# Fitting an antibody to a charged loop and helix

How does an antibody grip a surface where opposite charges sit close together, among tyrosines, prolines and exposed backbone? That is the problem posed by a patch of loops and helix on an Arm DNA-binding domain-containing protein from Bacteroides.

Target sequence: MEKQLFVKLSLNFNLRSFKDESVMAIIYAVVNFNGQQFKVNTNMKVYKPNWDYRNQKAKVEPYLTKQENLNNSIANKKIIEIREKFEELKLSLFNKSIDNITQMKGLRTIDCGRRKFSIMMQHHVLR

Starting antibody Fv: VH: EVQLVQSGAEVKKPGSSVKVSCKASGGTFSDSGISWVRQAPGQGLEWMGVIFLSEDTANYAQKFQGRVTITADESTSTAYMELSSLRSEDTAVYYCARLSYSDSGRDSWGQGTLVTVSS VL: NFMLTQPHSVSESPGKTVTISCTRSSGDIGFQGVQWYQQRPGSAPTTVIYDSDDRASGVPDRFSGSIDSSSNSASLTISGLKTEDEADYYCQSRDSWTQTFVFGGGTKLTVL

A model of the two together, with the target as the first chain:
């Protein structure tokens, strides 16, 4: 019986806070790839109260200063860019899986180690 | 333009509570929030707290935490500040204010409410 | 958890320029922003400058706000000083972490 090929790939954005909660938190991307989790620093920061956990984005609001809204808008632009490049990577991995099925006489799991996937993320998504 | 109209002056005894109202006129509350600020006779401005209607949350200055409660009723466009366990040093003019950072200078101050605490 | 320090008083002659300082003890004053308020005796405060350097509606352009990041301070500058500018001036800044605000102690401007 031929193996069926699956790629389980998801992206979320979370904060990494310091012990001193009065400083800005780092926004990091959390990628789950075939049961393995990778955390990647976006190089963007936001104050924790200005993070929208439901929508996974920084707040842009009239009660924030120009500098806060500017910082948060830049962070949101970066998040969007990462999501777009992540979707491109997903499609690329899916297409490669299809090509491999044809060559290998059936469905198979994509064999991409943690190190190789991390390199693809760094090169394609995070540049 | 939003105009803020406050309730009238009050005379209170020590240990009691006061609740001051602040009604938006000519519009509705903005997402910028409604702050409460007091000024004792001959003294400077002292920020007490804010309510953000869009987030349904209130934040207080540490000095007033536990004694102040700020609420709002969107249906009447009215905010309230309640200060409990009144002391003579709470004698002041209490202002509500719409304070915005990214709105084109559409800040508004209420006229002030004198609260006098005396025996 | 921060303080805003203003000079207690400043004075200057009509037609001249005066600058009122506001120094923040911790946290970046430019990022947290500064508001400036004018209060004449017996009156409610009015906003002069919001978001550090933007003039409130109806405020003359001889009023300006600025930030000095190196000293973590803000300044309110009034040029072409008029007797009607005699008032108390307060700065205010926020703490983005606690979503709270702090006023400076206020500066009495006397126009001589």
């Amino acid at each position: 019986m031929e193996k069926q090929l699956f790629v389980k790939l998801s992206l979320n954005f979370n904060l990494r806070s310091f012990k001193d909660e009065s400083v800005m938190a780092i926004i990091y991307a959390v990628v789950n790839f075939n049961g393995q989790q990778f955390k990647v620093n976006t190089n963007m920061k936001v104050y924790k109260p200005n993070w929208d956990y439901r929508n996974q984005k920084a707040k842009v609001e009239p009660y924030l200063t120009k500098q806060e809204n500017l910082n948060n808008s830049i962070a949101n632009k970066k998040i969007i860019e990462i999501r777009e490049k992540f979707e491109e990577l997903k499609l690329s991995l899916f297409n490669k899986s299809i090509d491999n099925i044809t060559q290998m006489k059936g469905l198979r799991t994509i064999d991409c180690g943690r190190r190789k996937f991390s390199i693809m993320m760094q090169h394609h998504v995070l540049r | 333009e939003v105009q803020l109209v406050q309730s009238g002056a009050e005379v209170k005894k020590p240990g009691s509570s006061v609740k001051v109202s602040c009604k938006a006129s000519g519009g509705t509350f903005s997402d910028s929030g409604i702050s409460w600020v007091r000024q004792a006779p001959g003294q400077g401005l002292e920020w007490m707290g804010v309510i953000f209607l869009s987030e349904d949350t209130a934040n207080y200055a540490q000095k007033f935490q536990g004694r102040v409660t700020i609420t709002a009723d969107e249906s009447t466009s009215t905010a309230y500040m309640e200060l409990s366990s009144l002391r003579s040093e709470d004698t002041a003019v209490y202002y509500c204010a719409r304070l915005s950072y990214s709105d084109s200078g559409r800040d508004s101050w209420g006229q002030g409410t004198l609260v006098t605490v005396s025996s | 958890n921060f303080m805003l320090t203003q000079p207690h008083s400043v004075s200057e002659s009509p037609g001249k320029t005066v600058t009122i300082s506001c120094t923040r003890s911790s946290g970046d004053i430019g990022f947290q922003g500064v508001q400036w308020y004018q209060q004449r005796p017996g009156s409610a405060p009015t906003t002069v400058i919001y978001d550090s350097d933007d003039r409130a509606s109806g405020v003359p352009d001889r009023f300006s706000g600025s930030i000095d990041s190196s000293s973590n301070s803000a300044s309110l500058t009034i040029s072409g000083l008029k007797t009607e500018d005699e008032a108390d001036y307060y700065c205010q800044s926020r703490d983005s972490w606690t979503q709270t605000f702090v006023f400076g102690g206020g500066t009495k401007l006397t126009v001589l």

Nothing here is measured: the structures and the outcomes are all computed predictions. Antibody residues are marked VH or VL and numbered sequentially along each chain. Each mutant is built on and compared with the reference, the best design so far.

## VL at the start of the target's helix

VL R94 forms a salt bridge with target E68 and a hydrogen bond to the backbone of target Y63. What does VL R94Y do?

Result: The mutant is a poorer predicted binder. Its placement on the target is uncertain, but tyrosine has no positive charge, so losing the salt bridge is a likely cost.

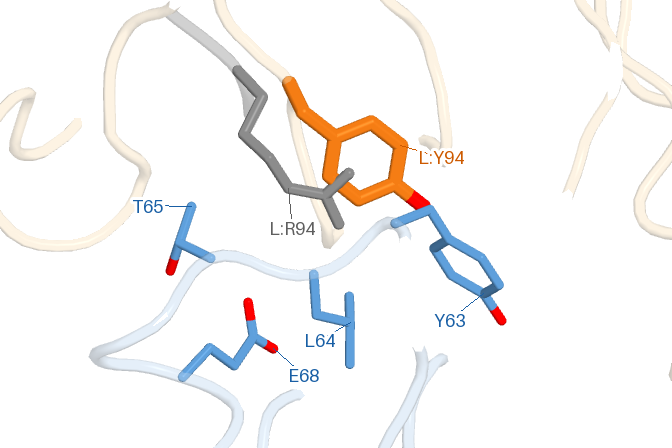
VL R94Y near target Y63, L64, T65 and E68, with the old side chain gray, the new one orange and target residues blue. These views use one predicted model apiece and draw its polar contacts as dashes; only those that persist from model to model count as bonds in the text.

VL F31 rests against target Y47, Q67, E68 and N71, and its backbone hydrogen-bonds to target T65. How does VL F31L fare?

Result: It is predicted to bind more weakly. No reliable structure emerges, though leucine probably cannot cover this patch as a broad, flat ring does.

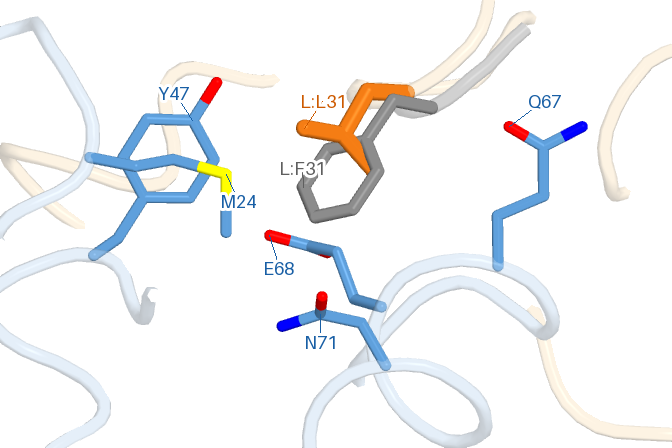
VL F31L with target M24, Y47, Q67, E68 and N71.

VL D51 lies against target T65 and K66, hydrogen-bonding to the lysine's backbone. What happens when VL D51E lengthens it by one carbon?

Result: The predicted effect is negative, and the new contacts are unresolved. Since the charge is unchanged, aspartate's shorter reach may be what fits this backbone.

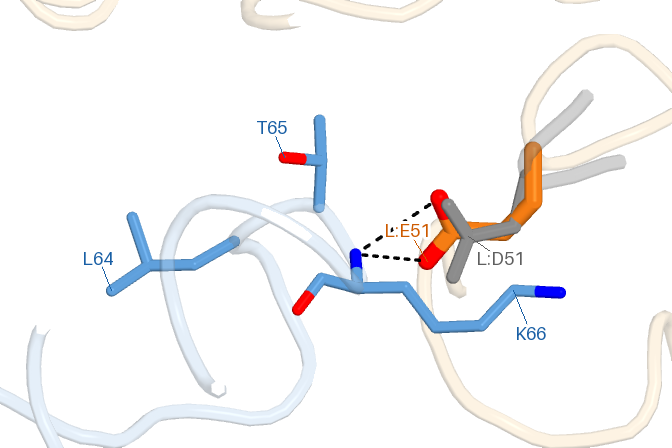
VL D51E beside target L64, T65 and K66.

## VH along the target's loop

VH E55 pairs with the charge of target K59, and both touches and hydrogen-bonds to target Y63. What if VH E55V is combined with VL R94Y, which replaces the partner of target E68?

Result: This mutant is expected to be a far weaker binder, and the starting design remains the reference. No dependable arrangement is found. The drop exceeds that of VL R94Y alone, suggesting that the polar contacts of VH E55 matter too.

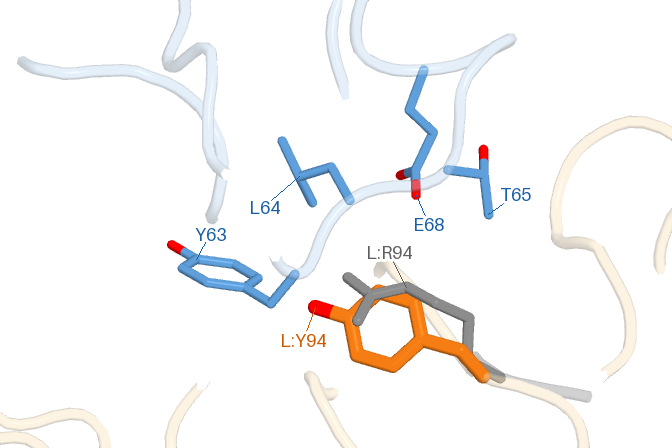
The VL R94Y mutation of this pair, with target Y63, L64, T65 and E68.

VH Y101, in CDR-H3, leans on target L64 and T65. What comes of trading its ring for a flexible, charged chain with VH Y101K?

Result: The mutant is predicted to bind more tightly and becomes the reference. The lysine lies along target P62 and hydrogen-bonds to the backbone of target L64. VL D51 gains a backbone hydrogen bond to target K66, while VH S102 loses its packing and backbone-to-backbone bond with target P62. Lysine's flexibility may let the neighboring contacts settle more favorably.

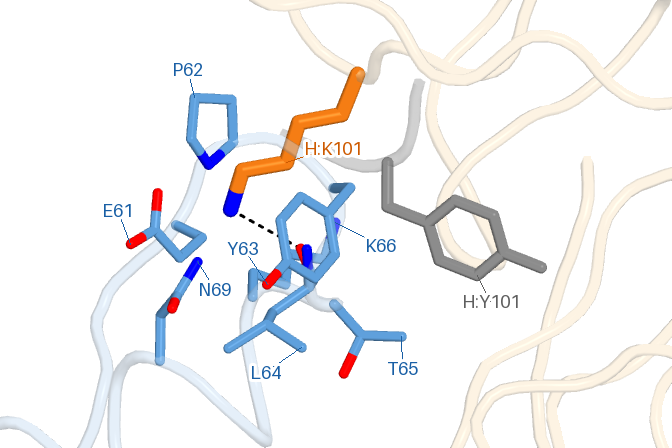
VH Y101K alongside target residues E61 through K66.

## CDR-L3 around target E68 and Y63

In this reference, VL R94 presses against target E68 and keeps their salt bridge. How does a small polar residue do there, in VL R94T?

Result: It is a far poorer predicted binder. The model cannot place it with confidence, but threonine lacks both the reach and the charge that presumably hold the glutamate.

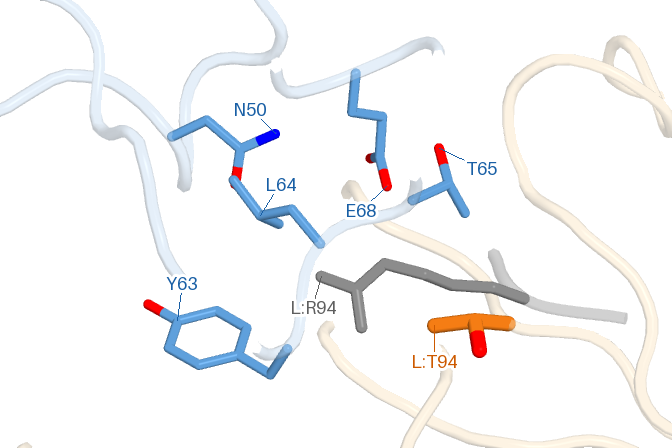
VL R94T with target N50, Y63, L64, T65 and E68.

And what if VL R94V swaps that same partner of target E68 for a hydrophobic residue?

Result: The predicted effect is strongly negative, again without a trustworthy structure. Similar outcomes with and without a hydroxyl point to the missing arginine as the problem.

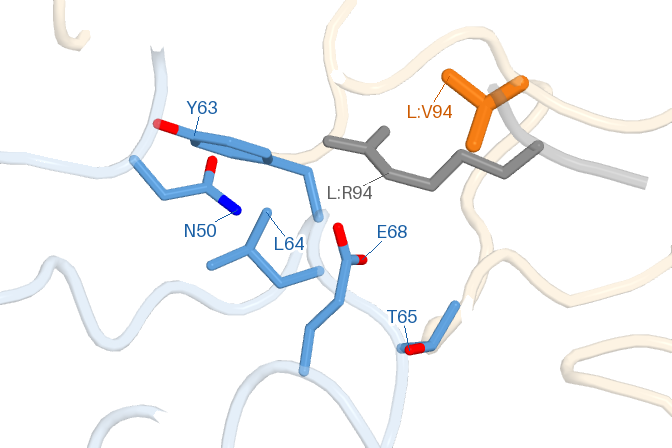
VL R94V with target N50, Y63, L64, T65 and E68.

VL S96 touches target Y47 and hydrogen-bonds to target E68. What does a positive charge do here, in VL S96K?

Result: The mutant is expected to be a weaker binder. Lysine does form a salt bridge with target E68, but the antibody shifts. VH picks up contacts with target V60, E61 and P62, while VH E55 loses its salt bridge to target K59 and VL F31 lets go of target T65 and Q67. Accommodating the long side chain seems to cost more than the new pairing returns.

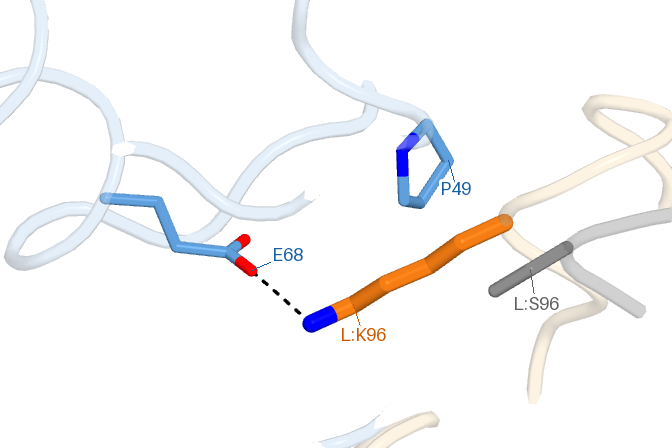
VL S96K near target P49 and E68, with the old binder overlaid on the new pose.

VL F101 has no consistent contact with the target. What does adding a hydroxyl through VL F101Y change?

Result: This is a better predicted binder, and the mutation joins VH Y101K in the reference. The tyrosine only grazes target Y63, too little to explain the gain.

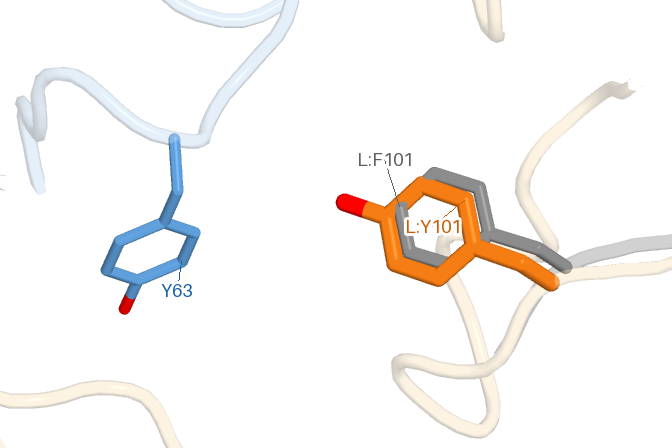
VL F101Y beside target Y63.

## CDR-L2 and target K66

VL D53, like its neighbor VL D54, forms a salt bridge with target K66. What follows when VL D53Q makes it neutral?

Result: The mutant is predicted to bind far more weakly. Glutamine finds no lasting contact. VL Q32 gains a hydrogen bond to target Y47, but those from VH K101 to target L64 and from the VL D51 backbone to target K66 disappear, as does VH E55's packing against target K59. The aspartate may help position the wider interface.

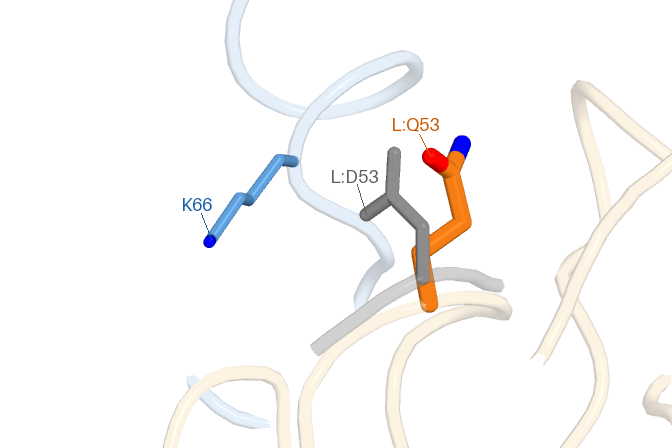
VL D53Q beside target K66.

## CDR-L3 and CDR-H3, from rim to center

VL W97 spreads across target E21, S22, K48 and P49, whereas VH S104 makes no regular contact. How do VH S104E and VL W97S perform together?

Result: The predicted effect is positive, and both mutations enter the reference. VL S97 nestles against target S22 and Y47, VH E104 still has no stable partner, and VL Q99 loses its hydrogen bond to target N50. A small residue may suit this rim, but neither mutation can be credited separately.

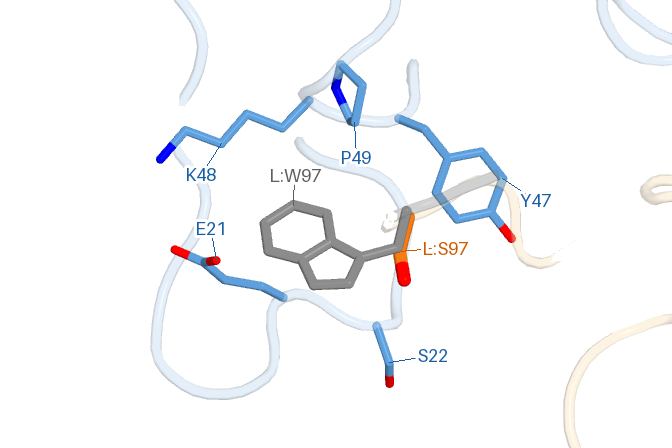
VL W97S with target E21, S22, Y47, K48 and P49.

VL R94 still touches target E68 and pairs with its charge. What does a neutral amide do in its place, in VL R94N?

Result: The mutant is a poorer predicted binder. Asparagine merely brushes target T65, and its polarity apparently cannot substitute for a long, charged side chain.

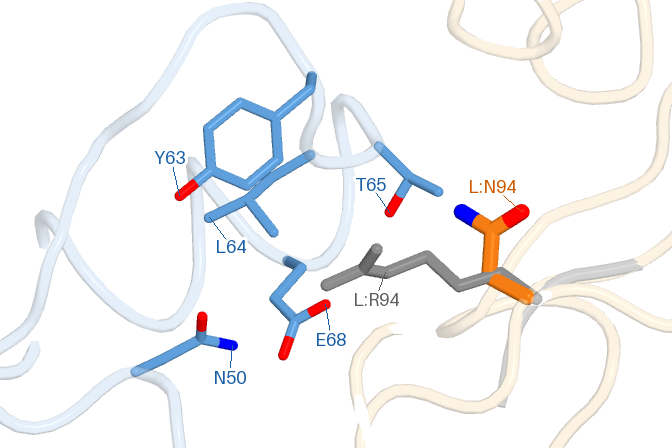
VL R94N with target N50, Y63, L64, T65 and E68.

VH D31, in CDR-H1, just skims target P62. What happens when VH D31F accompanies VL R94Y, at the position facing target E68?

Result: A far weaker binder is expected. VH F31 stays at the fringe of target P62, and VL Y94 settles against target Y63 and L64 instead of E68. VH K101, VH S102 and VL Q32 gain contacts, while VL D51 loses its backbone bond to target K66. The missing salt bridge is a likely contributor, though the share due to VH D31F is unknown.

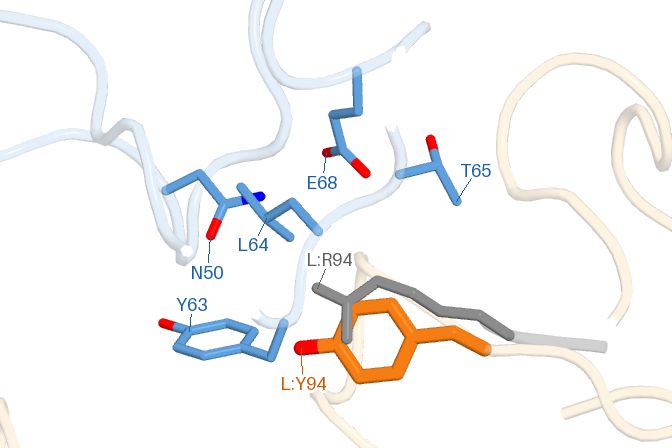
The VL R94Y mutation of this pair, with target N50, Y63, L64, T65 and E68.

VL S97 sits against target S22 and Y47. How does an aromatic ring fare there, in VL S97F?

Result: It is predicted to bind more weakly. Phenylalanine contacts target E21 instead, and VL Q99 gains a hydrogen bond to the backbone of target P49. Like the earlier tryptophan, the ring may be too bulky to tuck in beside target Y47.

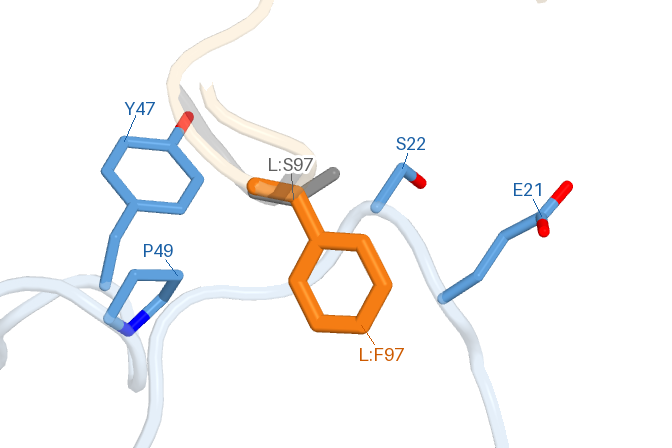
VL S97F with target E21, S22, Y47 and P49.

VL T98 makes only glancing contact with target P49. What does VL T98L do?

Result: Predicted binding is essentially unchanged, so the reference keeps threonine. Leucine has no persistent contact, suggesting that this position contributes little.

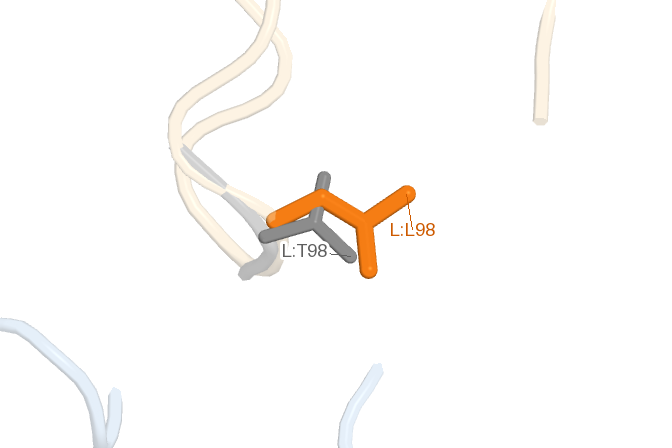
VL T98L, with no target residue near enough to be drawn.

VH K101 now only lightly touches target P62, L64 and K66. What is the effect of shortening it with VH K101S?

Result: The predicted effect is negative. Serine contacts target Y63, L64 and T65 and hydrogen-bonds to the Y63 backbone, while VH S102 adds bonds to the backbone of target P62 and L64. However, VL R94 loses its hold on target E68, and VL D51 its backbone bond to target K66. Those losses probably outweigh the local gains.

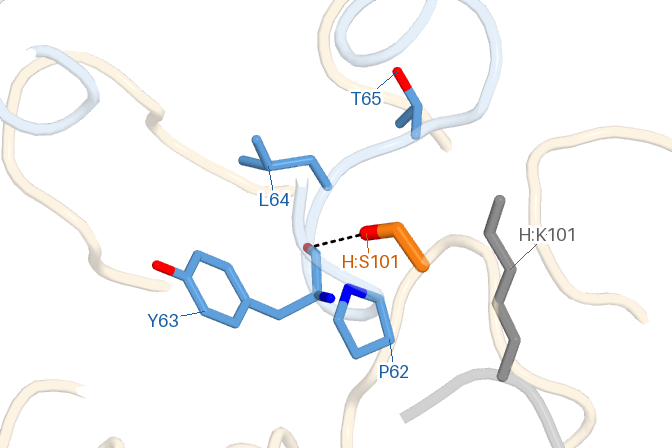
VH K101S near target P62, Y63, L64 and T65, with the old binder overlaid on the new pose.

## The interface as a whole

The best design of the series carries VH Y101K, VH S104E, VL W97S and VL F101Y. It is a far better predicted binder than the start, with a confidently modelled interface.

Its sequence: VH: EVQLVQSGAEVKKPGSSVKVSCKASGGTFSDSGISWVRQAPGQGLEWMGVIFLSEDTANYAQKFQGRVTITADESTSTAYMELSSLRSEDTAVYYCARLSKSDEGRDSWGQGTLVTVSS VL: NFMLTQPHSVSESPGKTVTISCTRSSGDIGFQGVQWYQQRPGSAPTTVIYDSDDRASGVPDRFSGSIDSSSNSASLTISGLKTEDEADYYCQSRDSSTQTYVFGGGTKLTVL

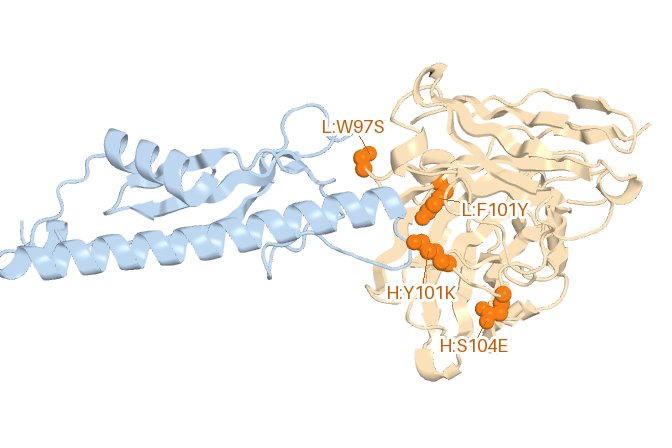
The whole final complex, with the target pale blue, the binder pale orange and side chains that differ from the start as orange spheres.

The predictions favor a binder that answers the target's charges: arginine at VL 94 for target E68, aspartates at VL 53 and 54 for target K66, and probably glutamate at VH 55 for target K59. They also favor a short acid at VL 51 and an aromatic ring at VL 31 against target Y47 and the helix. VH F52 covers target Y63, though, like VL D54, it is never varied.

Around that core, the preferred residues are serine at VL 96 and 97, lysine at VH 101 and tyrosine at VL 101. The predictions argue against removing the charged partners, enlarging those serines, or adding local contacts at the expense of an existing salt bridge.